# Antibody recognition of 4-hydroxybenzoyl-CoA thioesterase

The target, 4-hydroxybenzoyl-CoA thioesterase: MTKTFTLKRQVEFNHCDMAGIVFYPRYFEMISSSIERFFADAMEFSWGEMRQTDGGMGTPMGSIDVRFRAPSRLGEWLEFTVFIKRLGTSSATFDLACASNDETRFTGSATVVYANTSTGKSAPWPNSLRSKMSTYLMSPTP

The starting binder, an antibody Fv: VH: QVQLQESGAEVMKPGASVKISCKATGYTFTLYAMEWMKQRPGGGLEYIGEIDLRNGLTYYNEKFKGKATFTADTSSNTAYMQLSSLTSEDSAVYYCARVAKAGFYWGQGTTLTVSS VL: DIELTQSPATLSVTPGDSVSLSCRASQSLVRFLHWYQQKSHEPPRLLIKYASTLVSGIPSRFSGSGSGTDFTLSINSVETEDFGMYFCGQIHIGPPTFGGGTKLEIK

Backbone model:
Amino acid sequence: MTKTFTLKRQVEFNHCDMAGIVFYPRYFEMISSSIERFFADAMEFSWGEMRQTDGGMGTPMGSIDVRFRAPSRLGEWLEFTVFIKRLGTSSATFDLACASNDETRFTGSATVVYANTSTGKSAPWPNSLRSKMSTYLMSPTP
Amino acid sequence: QVQLQESGAEVMKPGASVKISCKATGYTFTLYAMEWMKQRPGGGLEYIGEIDLRNGLTYYNEKFKGKATFTADTSSNTAYMQLSSLTSEDSAVYYCARVAKAGFYWGQGTTLTVSS
Amino acid sequence: DIELTQSPATLSVTPGDSVSLSCRASQSLVRFLHWYQQKSHEPPRLLIKYASTLVSGIPSRFSGSGSGTDFTLSINSVETEDFGMYFCGQIHIGPPTFGGGTKLEIK
């Protein structure tokens, strides 16, 4: 059964421009935090733990694409949902959705690579991590 | 109250171009994207693309690149879609839309008929 | 892109019949699938959100079920006002996509 990872975040003053509307750099920070929470809470293998693995592993981002649809305002609660669209040997593509009261604020896609952050060399996902990630993969059922 | 008012039905000849308008009221026009959809008779909706009205940047579904062009006039709160080099495959109802709860606010639709 | 396949294409019934409409997704949507009604010459109207949540103001004869890739819209005791087109759609994963629709028509 495919799982989803969802978290909520309130729009605060530091997220907003002078009009009280979230501007795009703050959304990217929220996206990064959502991926971090996915690994920490859903995978139980945080970025901090990756740094202690095999000489310093991490998940550097290879690409990100976002389509903004509606503004988010100070005080609103945003719901971020993380889907795994594709799970490769050493990479993963997330689809991300952000909504408030069922109104889509943006949709996005981000690809990360499991890699040694000192050398830049990619590595296969650890077997236990890959198994957990696969339960969040939105592949067609057989 | 969000309202999207499209221009009226069009009958066009193959090879022509048409420009469909969508006038928005009831919300701040420049804070939302405007989405465009195509629906052939008896068929489902196809996403054409969007224009981000904050900055004028456009995104087109690959199928519609070179066919559709989005513009807007923020002084009149009106978005436009131009369809070029019309063929019978372009005969459809065209909707402008803005995100809503679990869906969209829709224009009333513009029927385009392309016939020789 | 997520493909949504609806069946049957047409459903001919008499008022008072109960019907079920099917929607199959090319990838698991979990429960991120919505159902819409479209009357002739009108834009779509939201009926069911998140696979099974009835939208306020929609008659209780409408219900939704399913998750993952297989979803069903059910209408218990069809009324004459229910004839029209029904679409499933998703707006959360990549570009918005919709099924080809099921036409509910009077027998």

The site spans several strands of the target, carrying R67, T81, F83, D95 and E103, and nearby loops, carrying I21, R69, P71, D102 and M138. Binder residues are prefixed VH or VL and numbered sequentially along each chain. At the start, VH E35 and VH E50 form salt bridges with target R69, VH R98 with target E103, and VL K49 with target D102. Nonpolar contacts flank these pairs, with VH against target I21 and P71 and VL against target F83 and M138.

Every structure and binding effect here comes from computation, not experiment. Each variant is built from, and compared with, the best design so far, called the parent.

## 1. VH V99Y + VL F32S

Swap in VH V99Y + VL F32S and the binder ends up much weaker in the prediction. In the parent, VH V99 in CDR-H3 rests against target R69, and VL F32 in CDR-L1 covers target T81 and F83. The variant has no reliable docked structure. Tyrosine may crowd the arginine, and serine gives up an aromatic surface, but the two effects cannot be separated. The parent stays.

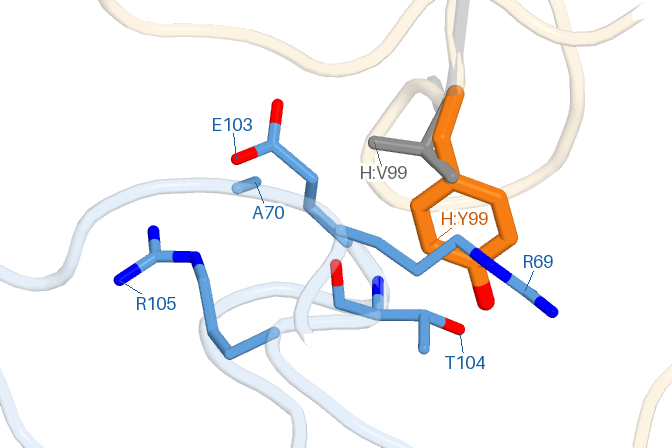
VH V99Y overlaid on the parent's pose near target R69, A70 and E103, with the old side chain gray, the new one orange and target residues blue. Only one of the repeated predictions is pictured each time, with dashes for its possible hydrogen bonds; the text follows the consensus of the predictions, so the two can differ.

## 2. VL P95L

After VL P95L, the predicted affinity for the target is about the same. Neither proline nor leucine makes steady contact with the target from this CDR-L3 position. Leucine frees the backbone from proline's ring, but in this parent that brings no evident benefit, and the swap is not kept.

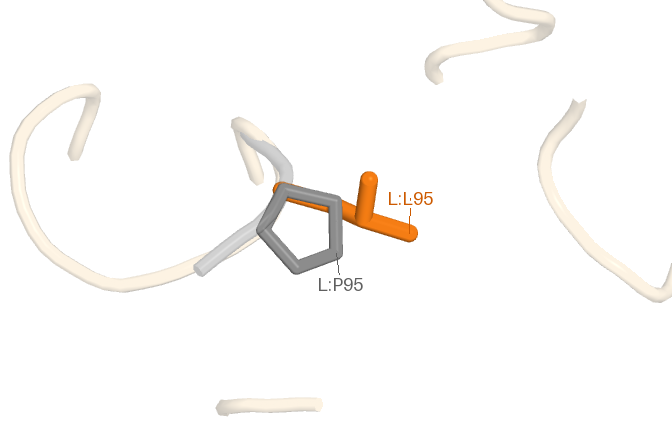
VL P95L, with no target residue close enough to be drawn.

## 3. VL K49R

Modelled binding under VL K49R is impaired. This framework position forms a salt bridge with target D102 as either lysine or arginine, so the contacts do not explain the loss. The broad guanidinium group may fit less comfortably than lysine's compact amine. Lysine remains.

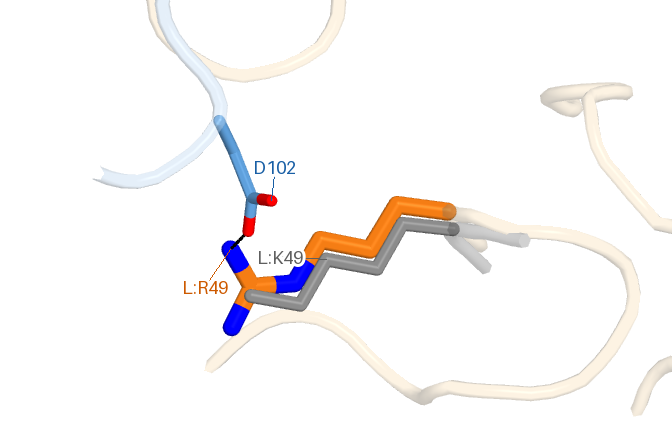
VL K49R beside target D102.

## 4. VH V99A

After VH V99A, the binder is expected to bind far more loosely. Valine packs against target R69, whereas with alanine the complex cannot be modelled convincingly. Because this swap stands alone, it shows how much depends on the position. Valine's branched side chain probably supports the arginine or the shape of CDR-H3 in a way that a lone methyl group cannot. The parent is unchanged.

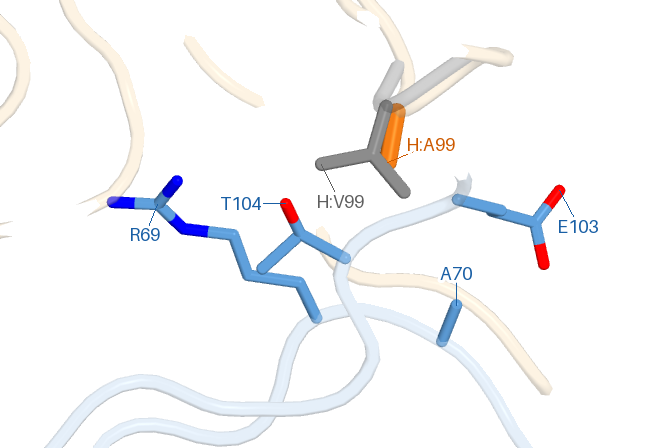
VH V99A near target R69, A70, E103 and T104.

## 5. VH Y32I + VL P96Y

Swap in VH Y32I + VL P96Y and the computed result is a much weaker binder. The parent lays VH Y32 of CDR-H1 on target A70 and P71, and VL P96 of CDR-L3 on target R69. No dependable binding mode emerges for the variant. Aromatic rings stack well on proline, so removing the tyrosine could be costly, as could adding bulk beside the arginine. Neither swap is retained.

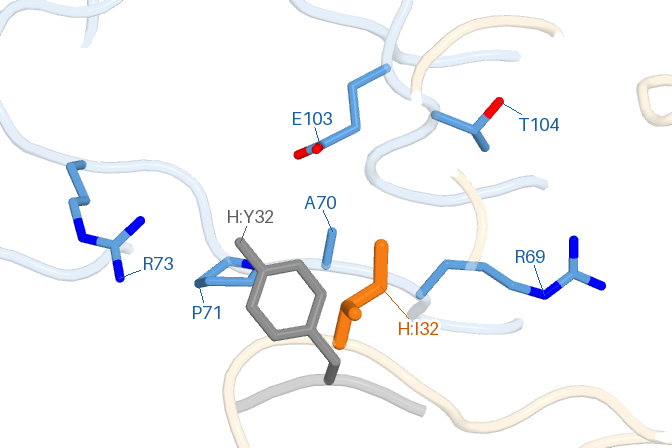
VH Y32I overlaid on the parent's pose near target R69, A70 and P71.

## 6. VH V99H + VH A100N

After VH V99H + VH A100N, the expected affinity is far lower. Before the swaps, VH V99 packs on target R69 and VH A100 only grazes target D102 and E103. Afterwards, the binder's placement is uncertain. Asparagine may share the blame, but valine has now given way to tyrosine, alanine and histidine with the same result, which suggests a space closely matched to it. The parent stands.

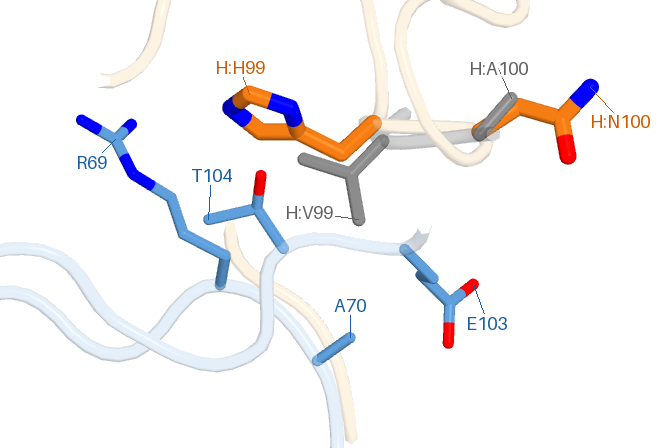
VH V99H + VH A100N near target R69, A70, E103 and T104.

## 7. VH F104Y + VL L29I

Predicted binding under VH F104Y + VL L29I is improved. VH position 104 in CDR-H3 has no steady target contact before or after, and VL position 29 in CDR-L1 loses its faint touch on target M138. Elsewhere, VH E50 gains packing on target R69, while VL P96 loses it and VL I93 draws away from target D95. These shifts do not clearly account for the gain, which may come from how the loops settle. The variant, with both swaps, becomes the parent.

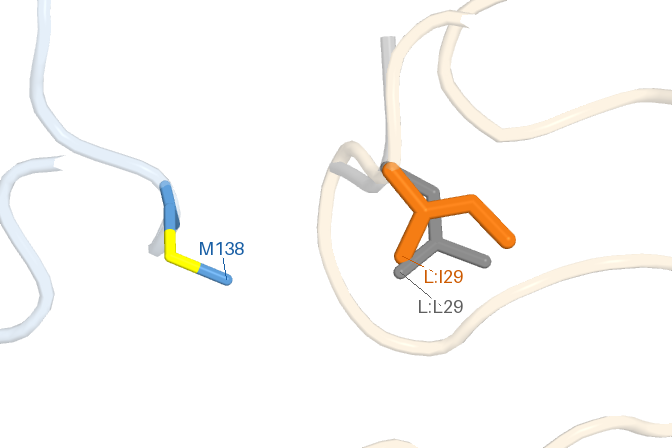
VL L29I near target M138.

## 8. VL I29L + VL H92E

After VL I29L + VL H92E, the binder is predicted to bind tighter. The restored leucine, like the isoleucine, has no steady target contact. In CDR-L3, histidine 92 brushes target A97, T104 and T107, and glutamate does the same while also skimming target L96.

The clearer changes surround target R69, which gains hydrogen bonds from VH Y104 and the backbone of VL I91 while losing packing from VH E35 and VH E50. VH K101 also packs on target D102. The tyrosine hydroxyl introduced earlier thus finds a partner, and glutamate may favor this arrangement, although its effect is not isolated. Both swaps carry forward.

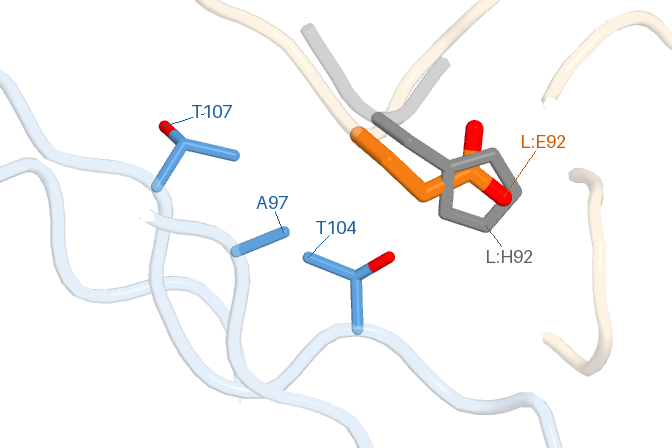
VL H92E near target A97, T104 and T107.

## 9. VL P95L

Swap in VL P95L on this parent and the binder is predicted to end up stronger. Proline has no steady contact, while leucine lightly touches target R67. That arginine also gains a hydrogen bond from the backbone of VL G94 and a salt bridge with VH E50.

The same swap made no clear difference in variant 2. A plausible reading is that removing proline lets CDR-L3 turn toward target R67, but only with VH Y104, VL E92 or both in place. A swap's value can depend on its surroundings, and this time leucine is kept.

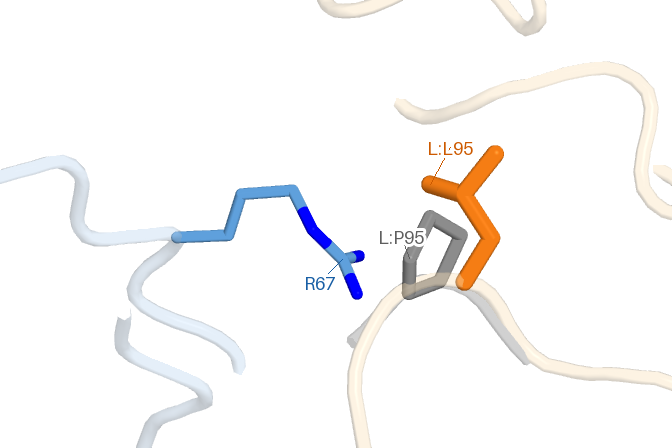
VL P95L beside target R67.

## 10. VL E92F

After VL E92F, the computed affinity is much lower. Phenylalanine grazes the same target residues as glutamate: L96, A97, T104 and T107. The losses lie elsewhere. VH Y104 gives up its hydrogen bond to target R69, and packing disappears between VH K101 and target D102 and between VL S28 and target M138. A salt bridge from VH E50 to target R69 appears but evidently does not compensate.

Glutamate features in better variants than either histidine or phenylalanine, so a flexible acid seems to suit this spot near the arginine better than a ring. It stays.

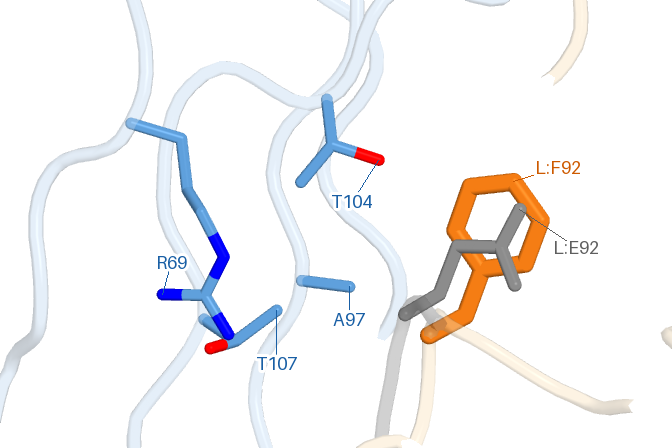
VL E92F near target R69, A97, T104 and T107.

## 11. VH Y32D + VL L95Y

Binding under VH Y32D + VL L95Y is severely impaired in the prediction. The parent's VH Y32 covers target A70 and P71, and its VL L95 just reaches target R67. The variant finds no trustworthy pose. Aspartate is a poor chemical match for that nonpolar patch, and tyrosine may be too large at VL 95. Both variants lacking VH Y32 fare badly, though each carries a second swap. The parent is retained.

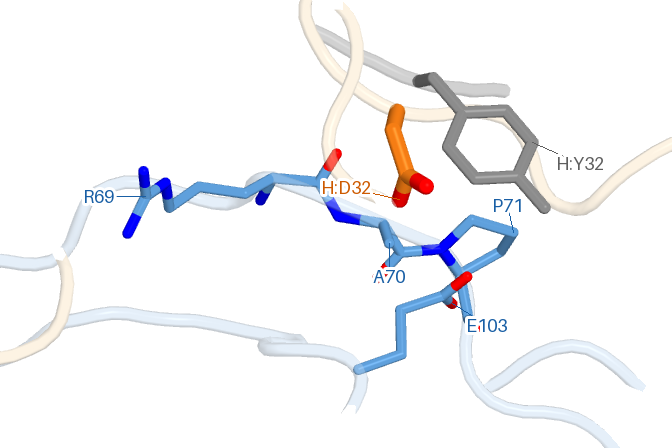
VH Y32D overlaid on the parent's pose near target R69, A70, P71 and E103.

## 12. VH L31Y

After VH L31Y, the binder is expected to bind more loosely. Leucine in CDR-H1 packs on target I21 and P71. Tyrosine keeps those contacts and extends to target R73, so lost contact is not the explanation. The aliphatic side chain may simply nest better against isoleucine and proline, and it remains in the parent.

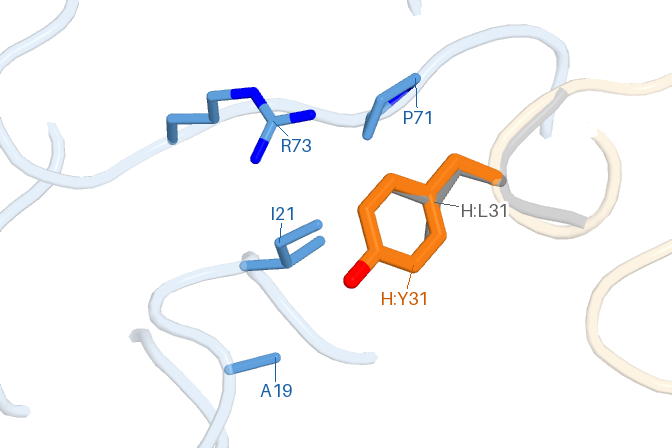
VH L31Y near target I21, P71 and R73.

## 13. VL S28F

Swap in VL S28F and the modelled binder holds on about as well as the parent. Serine in CDR-L1 contacts target T2 and M138 and shares a backbone hydrogen bond with the latter. Phenylalanine preserves all this and adds packing on target P140. This patch, near the ends of the target chain, may be too exposed or mobile to reward extra surface. Serine stays.

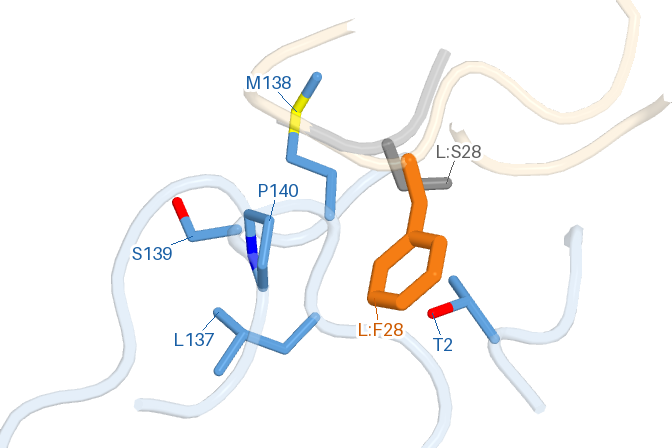
VL S28F near target T2, M138 and P140.

## 14. VH E50W + VH Y59W

After VH E50W + VH Y59W, the predicted affinity is far lower. Both parent residues in CDR-H2 pack on target R67, and VH E50 also pairs with its charge. The variant cannot be placed on the target with confidence. Tryptophan can stack on arginine, but this pair removes a salt bridge and adds considerable bulk, and either could be responsible. Neither swap is adopted.

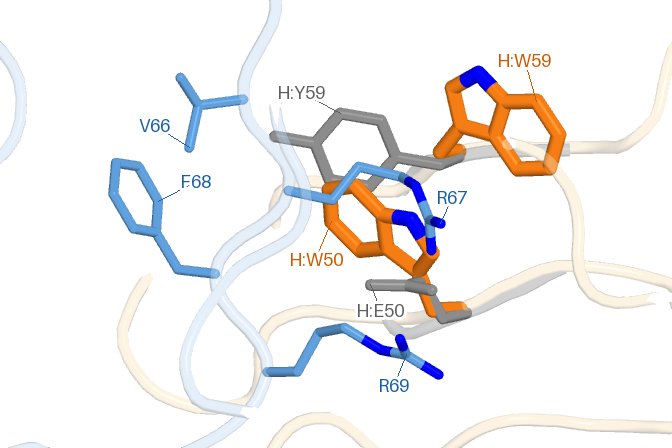
VH E50W + VH Y59W overlaid on the parent's pose near target R67, F68 and R69.

## 15. VL G94Q

Computed binding under VL G94Q is improved. Glycine in CDR-L3 offers only a backbone hydrogen bond to target R67. Glutamine keeps it, packs on target K85 and D95, and hydrogen bonds to D95, while VL I93 loses its packing on target M138. A long, neutral amide plausibly suits this mixed patch because it can bond to the acid without repelling the lysine. The swap is kept.

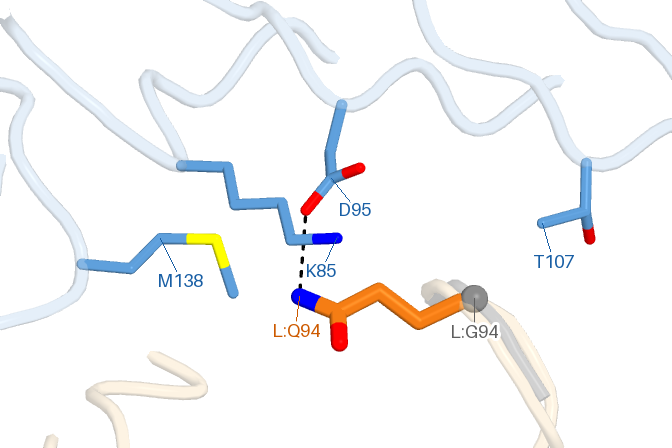
VL G94Q near target K85, D95, T107 and M138.

## The resulting design

Variant 15 is the best overall. It differs from the start by VH F104Y + VL H92E + VL G94Q + VL P95L and is predicted to bind far better, with a confidently modelled interface.

Its sequence: VH: QVQLQESGAEVMKPGASVKISCKATGYTFTLYAMEWMKQRPGGGLEYIGEIDLRNGLTYYNEKFKGKATFTADTSSNTAYMQLSSLTSEDSAVYYCARVAKAGYYWGQGTTLTVSS VL: DIELTQSPATLSVTPGDSVSLSCRASQSLVRFLHWYQQKSHEPPRLLIKYASTLVSGIPSRFSGSGSGTDFTLSINSVETEDFGMYFCGQIEIQLPTFGGGTKLEIK

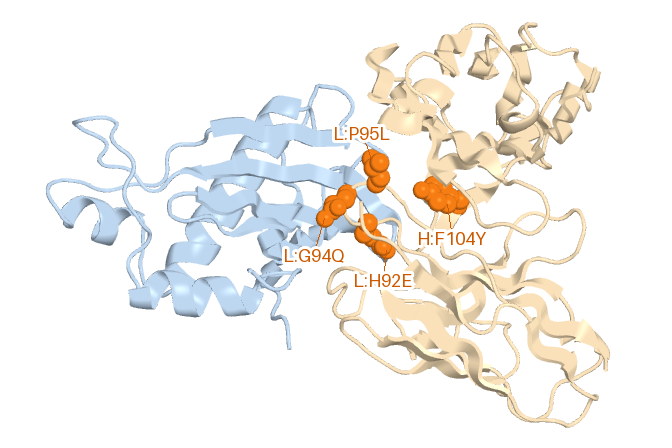
The final complex, with the target pale blue, the binder pale orange and side chains that differ from the start as orange spheres.

## What the target wants

The predictions favor a binder organized around the target's paired arginines. Target R69 takes an acid at VH 35, valine at VH 99, a tyrosine hydroxyl at VH 104 and backbone hydrogen bonds from VH A33 and VL I91. Target R67 takes VH E50, VH Y59 and the backbone of VL 94. In CDR-L3, the preferred combination is glutamate at 92, glutamine at 94 facing target K85 and D95, and leucine at 95.

Around this core, the best model pairs VL K49 with target D102 and VH R98 with target E103. It covers the nonpolar patches with VH L31 and VH Y32 at target P71, and with VL F32 and VL I93 at target F83.

The predictions argue against replacing VH V99, placing phenylalanine at VL 92 or exchanging VL K49 for arginine. Paired swaps also counsel caution about removing VH Y32 or crowding the arginines with large rings. Extra aromatic surface at VH 31 or VL 28 reaches more of the target without any predicted gain.